# Changes to a nanobody modelled against a MIP18 family-like domain-containing protein

The target, a MIP18 family-like domain-containing protein from unclassified Candidatus Peregrinibacteria: MARKHAKKQGSAKYWKELNKVVDPELNIGIVDLGLIYSIKIKDKNAVVTMTLTSPTCPMANLIIEQIENRMRTFTNLKNVQIEVVWDPPWDKSMINPEIREIMFGF

The starting nanobody, numbered sequentially along the chain: QVQLVESGGGLVQAGGSLRLSCAASGSISSISAMGWYRQAPGKERELVAAINRSGSYTYYADSVKGRFTISRDNAKNTVYLQMNSLKPEDTAVYYCAARDGLRKKSYWGQGTQVTVSS

Backbone model:
Amino acid sequence: MARKHAKKQGSAKYWKELNKVVDPELNIGIVDLGLIYSIKIKDKNAVVTMTLTSPTCPMANLIIEQIENRMRTFTNLKNVQIEVVWDPPWDKSMINPEIREIMFGF
Amino acid sequence: QVQLVESGGGLVQAGGSLRLSCAASGSISSISAMGWYRQAPGKERELVAAINRSGSYTYYADSVKGRFTISRDNAKNTVYLQMNSLKPEDTAVYYCAARDGLRKKSYWGQGTQVTVSS
């Protein structure tokens, strides 16, 4: 399972930049939301494996475009490929716990 | 046990400002988030603003975005709600709330009245 991704010291920059992309409906960074399963980088080319909160997410294309633009603009990556997967399916337990405590009420 | 003490409520003219404070004390090491709820007469209690422990994430209700700002001072274990451009619709009892993520418990202050006159 890619849910508990291994973060190497050198990869923290890419994860920080990804988390600046915000889900426009939830107003949460997509890493904090648990949407990013993995980032694989070879020779300045990246494959980002991710999911969405539902298969019918109306903002999917906007989110994908923002990822591509941000990663190319603010990292040294030349090409960014987005692979959307549905297994494992996203659920709210994947949200950063401190944010989840706010979202679902005190 | 966690104790929450609100202050800073009162009567203010529309367009004015107030700053609410909530000081937390007691067994606070596992408090993961703090925030402000409000309840007007005849309405359900609503979350107005919240902030996580690190201050990295804030939430605002749509009705208060751009007018209210939540912040925290971890040295004093205090959260603040700066309320600007107040409207009569903001009239309510404001409650400080804290969530203990470890114990899965929530704590509430006694509430402070905010009244906005037109």

All structures and binding effects described here were computed rather than measured, and experiments might show otherwise.

## 1. Trial of R53->D

The R53->D variant was predicted to be less able to bind the target than the starting design, which remained the incumbent. The change reversed a charge in the binder's CDR2, replacing a long basic side chain with a short acidic one. Neither design could be placed reliably on the target, so the loss could not be traced to a contact.

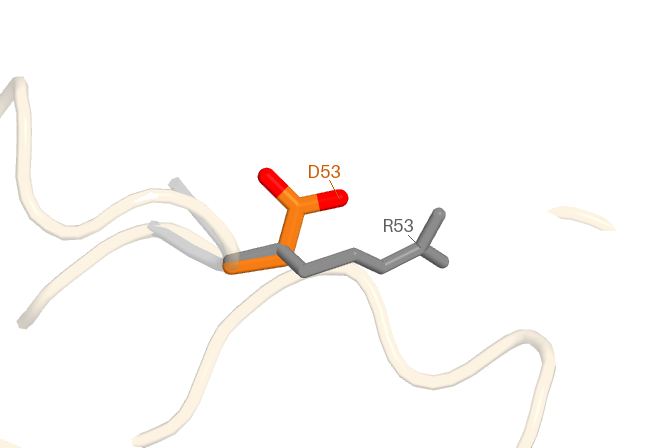
R53->D, with the old binder laid onto the new pose and no target residue near enough to draw; close-ups show old side chains in gray, new ones in orange and target residues in blue. Dashes in these pictures mark polar contacts in a single prediction; only those that persist from model to model count as bonds in the text.

## 2. Trial of K104->E/S106->F

The computed verdict on K104->E/S106->F was reduced binding. The binder's CDR3 exchanged a positive charge for a negative one, and a small hydroxyl group for an aromatic ring. The binding mode was uncertain before and after, and the effects of the two changes could not be separated. Both were discarded.

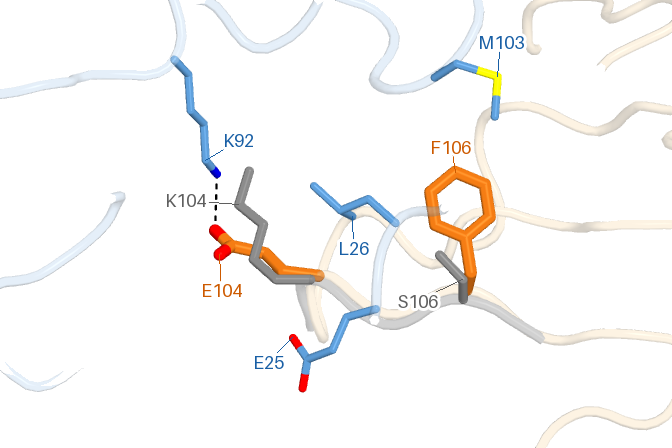
K104->E/S106->F near target E25, L26, K92 and M103, with the old binder laid onto the new pose.

## 3. Trial of G101->H

With G101->H, the binder's predicted affinity held roughly steady. Replacing glycine with histidine adds bulk and restricts the backbone, which can matter in a loop such as CDR3. Here the complex remained poorly defined with either residue, and the incumbent was kept.

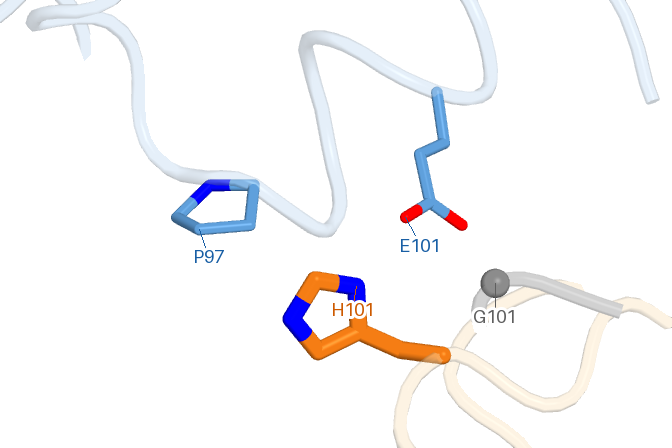
G101->H near target P97 and E101.

## 4. Trial of S32->R/A50->F

Under S32->R/A50->F, affinity for the target was expected to decrease. Both changes enlarged small binder residues, adding a positive charge to CDR1 and an aromatic ring to CDR2. The extra surface produced no dependable pose, and neither change could be singled out as the cause of the decline. Neither was retained.

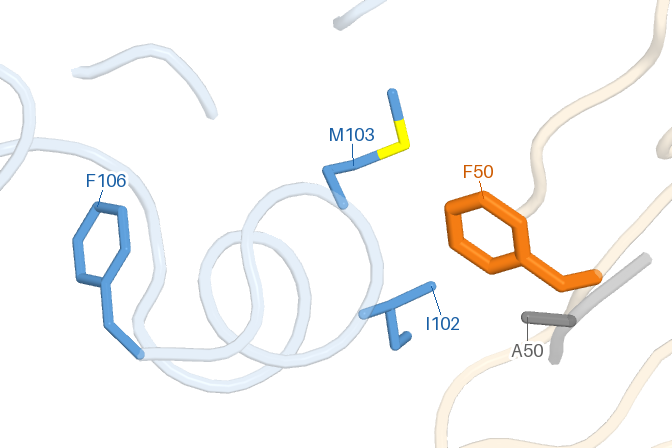
A50->F near target I102, M103 and F106.

## 5. Trial of S106->D

Set against the incumbent, S106->D was predicted to bind more weakly. This time the binder's CDR3 serine was replaced on its own, so the loss belonged to the aspartate. A carboxylate is harder to remove from water than a hydroxyl, but with no trustworthy pose for either design, such a penalty remained conjecture. Serine was kept.

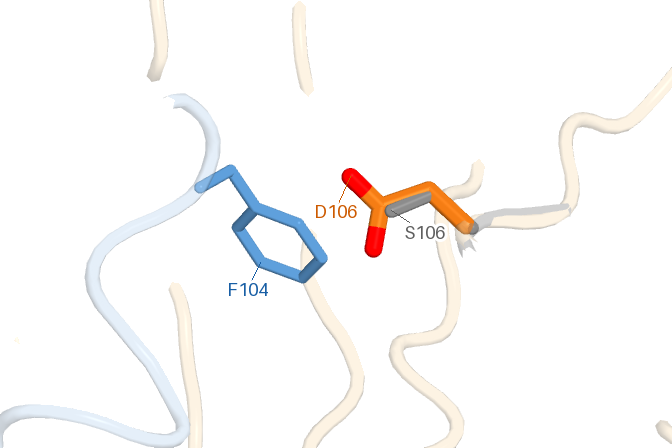
S106->D near target F104, with the old binder laid onto the new pose.

## 6. Trial of N52->Y

The N52->Y variant was modelled as less able to bind the target. It replaced a compact polar amide in the binder's CDR2 with a large aromatic side chain. Tyrosine is common in antibody binding sites, yet it did not settle this binder into a defined position, and no contacts were available to explain the result. The incumbent stood.

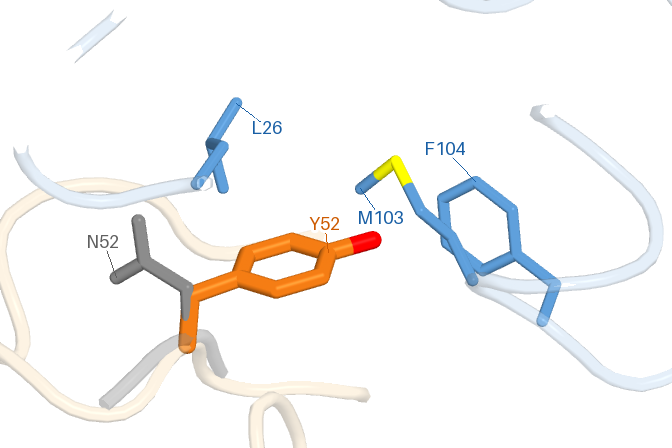
N52->Y near target L26, M103 and F104, with the old binder laid onto the new pose.

## 7. Trial of N52->M

For N52->M, the predicted verdict was reduced binding. Methionine gave the same CDR2 position a flexible, unbranched, nonpolar side chain, but the binder's placement stayed uncertain and the change was dropped. Together with the tyrosine result, this suggested that simply making the position larger and less polar was insufficient.

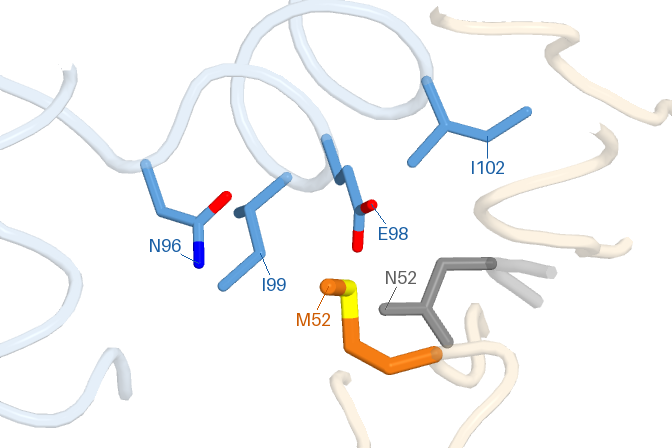
N52->M near target N96, E98, I99 and I102.

## 8. Trial of Y57->A/R99->S

When the binder was modified through Y57->A/R99->S, its computed affinity fell. The pair removed an aromatic ring from CDR2 and a long, positively charged side chain from CDR3. Either might have offered something useful to the target, but neither design had a reliable pose in which to see it. Both original residues were retained.

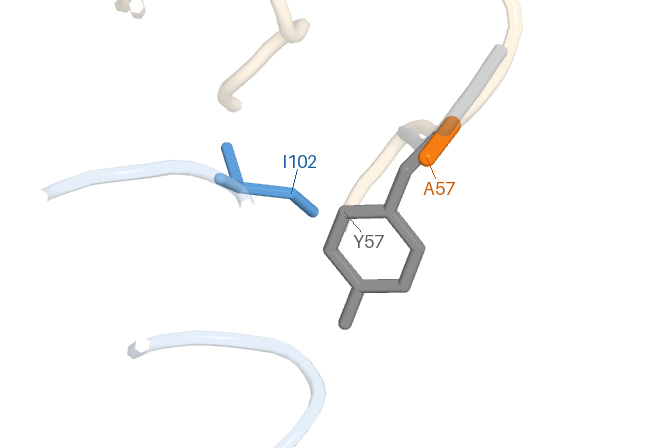
Y57->A near target I102, with the old binder laid onto the new pose.

## 9. Trial of S32->H/R99->S

In the case of S32->H/R99->S, affinity was expected to decline. The binder again lost its CDR3 arginine, this time while gaining an imidazole ring in CDR1, and again no clear binding mode emerged. Two unfavorable variants now shared R99->S, which hinted that the arginine was useful, although each also carried another change. The incumbent was unaltered.

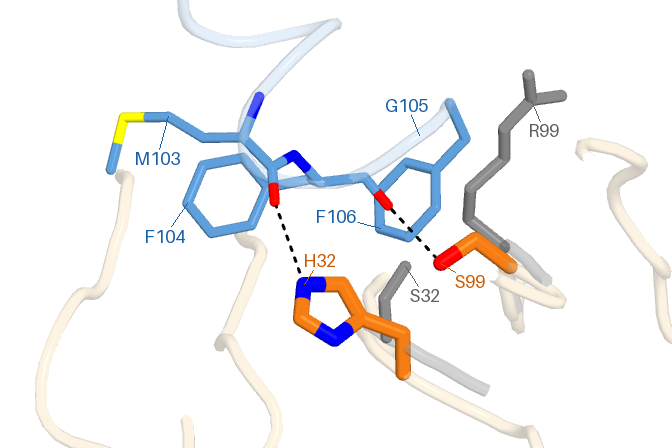
S32->H/R99->S near target M103, F104, G105 and F106, with the old binder laid onto the new pose.

## 10. Trial of A33->R

Compared with the incumbent, A33->R came out weaker in predicted binding. A methyl group in the binder's CDR1 became a long, charged side chain, which needs both room and either water or a polar partner. The models were too uncertain to show whether it lacked these, and the starting design remained in place.

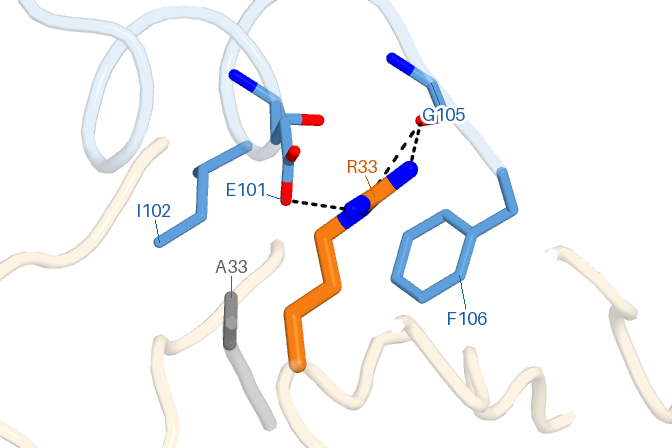
A33->R near target E101, I102, G105 and F106.

## 11. Trial of N52->I

The N52->I variant was predicted to be far better able to bind the target, and it became the incumbent. Where the asparagine design had lacked a credible pose, this one adopted a defined position, with the binder's I52 lying against E98, I99 and I102 on a helix of the target.

The two target isoleucines, together with the aliphatic part of the glutamate, offered a surface suited to a nonpolar side chain. Since methionine and tyrosine had both fared worse than asparagine, shape probably mattered as well as hydrophobicity. Isoleucine is compact and branches close to the backbone, so it may have fitted where the longer side chains could not.

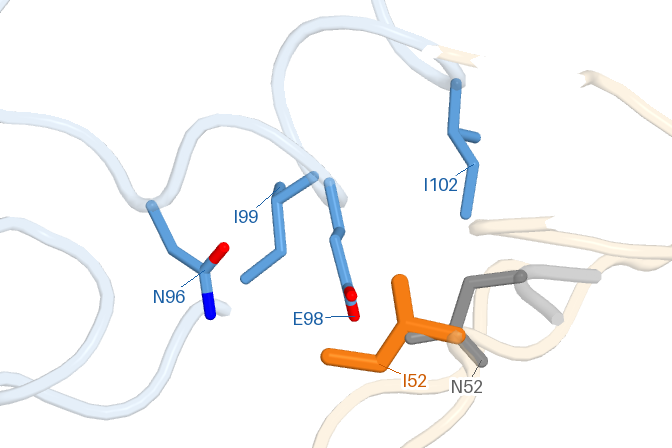
N52->I near target N96, E98, I99 and I102.

## 12. Trial of Y57->H

The modelled verdict on Y57->H was greatly reduced binding. In the incumbent, the binder's CDR2 tyrosine rested on target I28, in a loop, and on target I99 and I102, in the helix. With histidine, the pose was no longer reliable. The smaller, more polar ring was presumably a poor substitute for tyrosine across this cluster of isoleucines. Because the change was made alone, it gave direct support for keeping Y57.

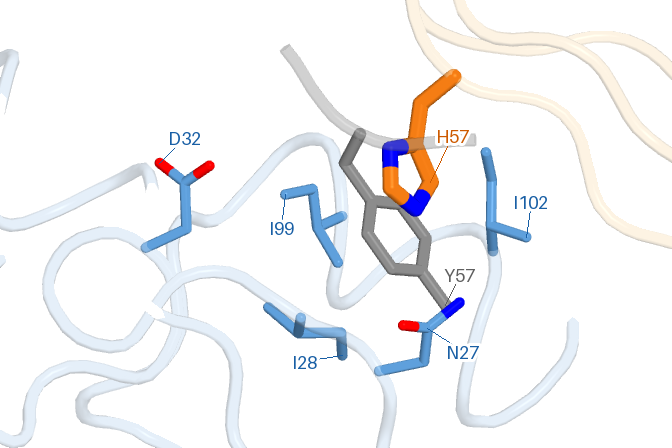
Y57->H near target N27, I28, D32, I99 and I102.

## 13. Trial of S32->I/Y57->R

Once S32->I/Y57->R was introduced, predicted affinity fell sharply. The binder's S32 had lain against target E98, and its Y57 against target I28, I99 and I102, but the variant had no well-defined pose. Putting a charged arginine where the ring had covered nonpolar side chains was a plausible cause, consistent with the histidine result. The isoleucine in CDR1 could also have contributed, and both changes were rejected.

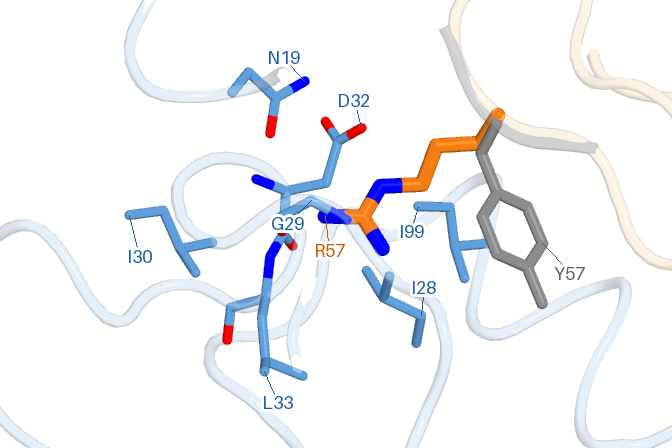
Y57->R near target residues including I28, D32, L33 and I99, with the variant laid onto the earlier design's pose.

## 14. Trial of R99->T/S106->R

Following R99->T/S106->R, affinity was expected to decrease steeply. The binder's R99 had formed a salt bridge with target E101 while packing against both that residue and target F106, the last residue of the target sequence. The binder's S106 had also touched this phenylalanine.

Threonine has neither the reach nor the charge to maintain the salt bridge, and supplying an arginine elsewhere in CDR3 did not preserve a dependable pose. The loss could have come from either change or from both, and the incumbent stayed.

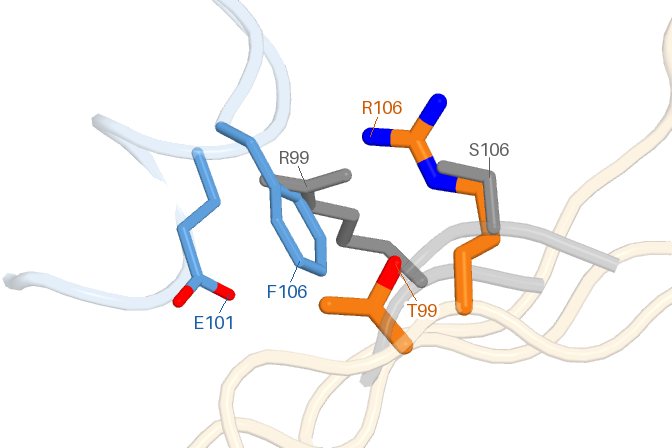
R99->T/S106->R near target E101 and F106.

## 15. Trial of I28->L

Relative to the incumbent, I28->L was about equivalent in predicted binding. This CDR1 residue of the binder made no consistent contact with the target as either isoleucine or leucine. A conservative exchange outside the contact surface would be expected to matter little, and it was not carried forward.

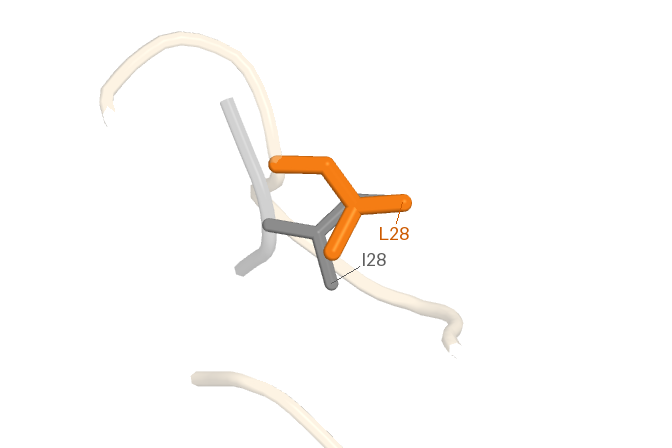
The binder's I28->L, with no target residue near enough to draw.

## 16. Trial of G35->S/S106->I

The G35->S/S106->I variant was predicted to be much less able to bind the target. The binder's G35, at the end of CDR1, had only grazed target F106, while its S106 had packed against that residue. After both positions were enlarged, the binder could no longer be placed with confidence. Crowding around the target's phenylalanine was one possible explanation, but the trial did not establish which change was responsible. Neither was kept.

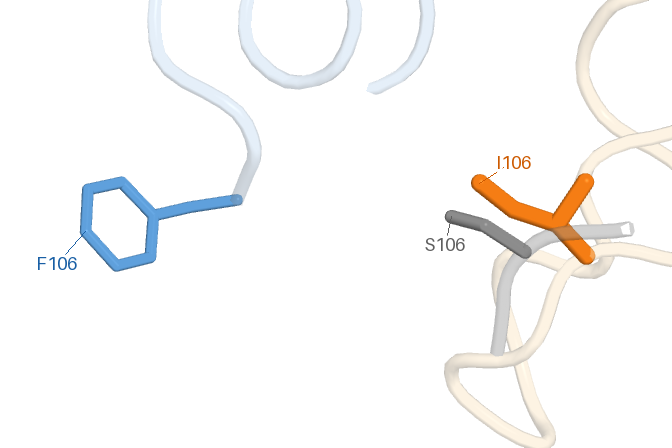
The binder's S106->I near target F106.

## 17. Trial of R53->A/S106->L

The computed verdict on R53->A/S106->L was reduced binding. The binder's R53 had brushed target E98, whereas the alanine made no stable contact. Leucine at binder position 106 still met target F106, as serine had. Elsewhere, the binder's framework residue L47 gained contact with that phenylalanine, its W108 lost contact with it, and its R99 stopped packing against target E101.

Removing a positive charge near target E98 and loosening the fit at target E101 may both have been costly, although neither substitution was tested alone. The incumbent was retained.

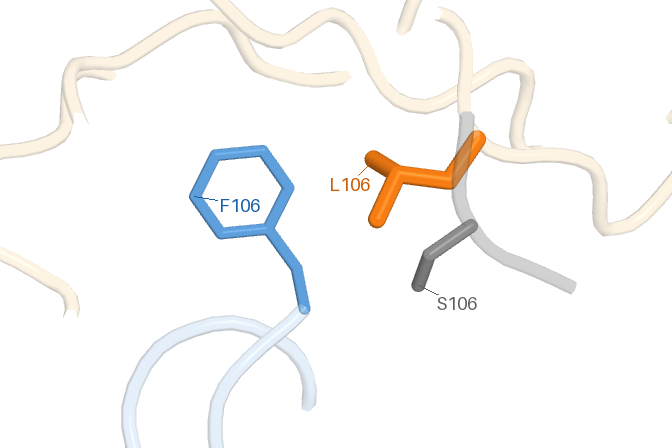
The binder's S106->L near target F106.

## 18. Trial of A33->I/S106->T

With the binder modified through A33->I/S106->T, its predicted affinity rose greatly, and both changes were adopted. In CDR1, the binder's A33 had touched only target I102, whereas I33 reached target E98, I102 and F106. In CDR3, T106 kept the contact that serine had made with target F106, retaining a hydroxyl while adding a methyl group.

The isoleucine plausibly filled space between the target's helix and terminal phenylalanine, a largely nonpolar site that might also have been ill suited to the arginine tried earlier. The gain nevertheless belonged to the pair, since neither change was isolated. The binder's L47 again gained contact with target F106 as its W108 lost it, but the same exchange had accompanied a decline in trial 17 and so could not by itself explain the result.

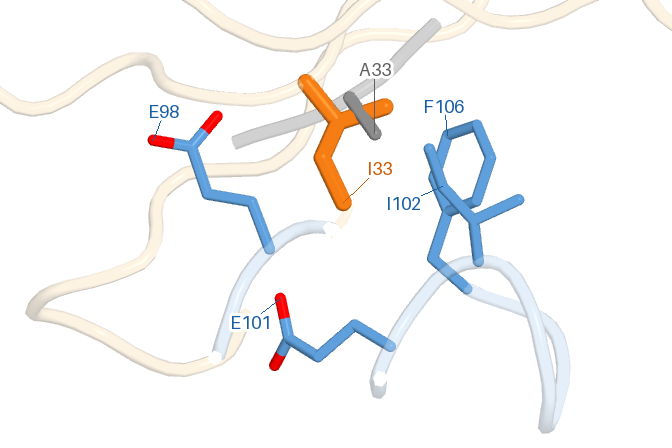
A33->I near target E98, E101, I102 and F106.

## What the predictions favored at this target

The best design overall carried A33->I/N52->I/S106->T and was predicted to bind far better than the starting nanobody, although its interface was modelled with only moderate confidence.

Its sequence was: QVQLVESGGGLVQAGGSLRLSCAASGSISSISIMGWYRQAPGKERELVAAIIRSGSYTYYADSVKGRFTISRDNAKNTVYLQMNSLKPEDTAVYYCAARDGLRKKTYWGQGTQVTVSS

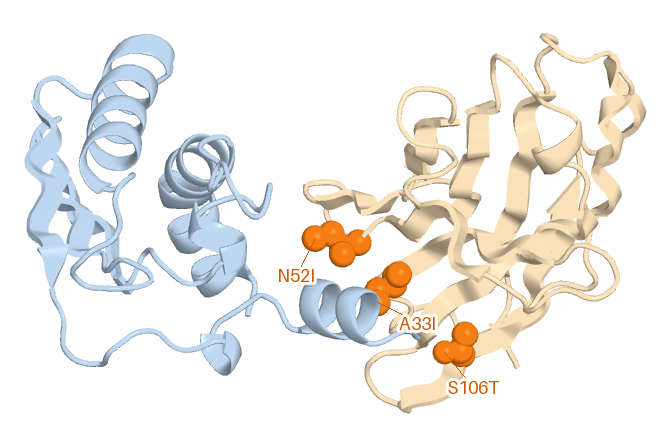
The final complex, with the target in pale blue, the binder in pale orange and the side chains that differ from the start as orange spheres.

The predictions favored nonpolar coverage of the target's I28, I99, I102 and F106. At binder position 52, compact, branched isoleucine was preferred, lying against target E98 and I99 in the final model. Position 57 favored tyrosine, which spanned target I28, I99 and I102. The binder's I33 linked target E98, I102 and F106, with Y59 adding cover on I102 and A50 touching both I102 and F106. That phenylalanine was further surrounded by the binder's Y37, L47, A97, R99 and T106.

Polar interactions complemented this packing. The binder's R99 supplied the long, positive side chain for a salt bridge with target E101, its S56 made a hydrogen bond to target D32, and its Y37 made one to the backbone of target F106. At target E98, the binder's R53 formed a hydrogen bond involving backbone, and its small S32 packed alongside.

The predictions argued against methionine or tyrosine at binder position 52, histidine at 57, arginine at 33, and aspartate at 53 or 106, although all but the histidine were tested only before a defined pose existed. Evidence from paired changes also discouraged shortening the binder's R99, replacing its Y57 with alanine or arginine, and enlarging its S32, G35 or A50. At binder position 106, the favored designs kept a small, hydroxyl-bearing serine or threonine, and every variant with a bulkier or charged residue there was predicted to bind less well.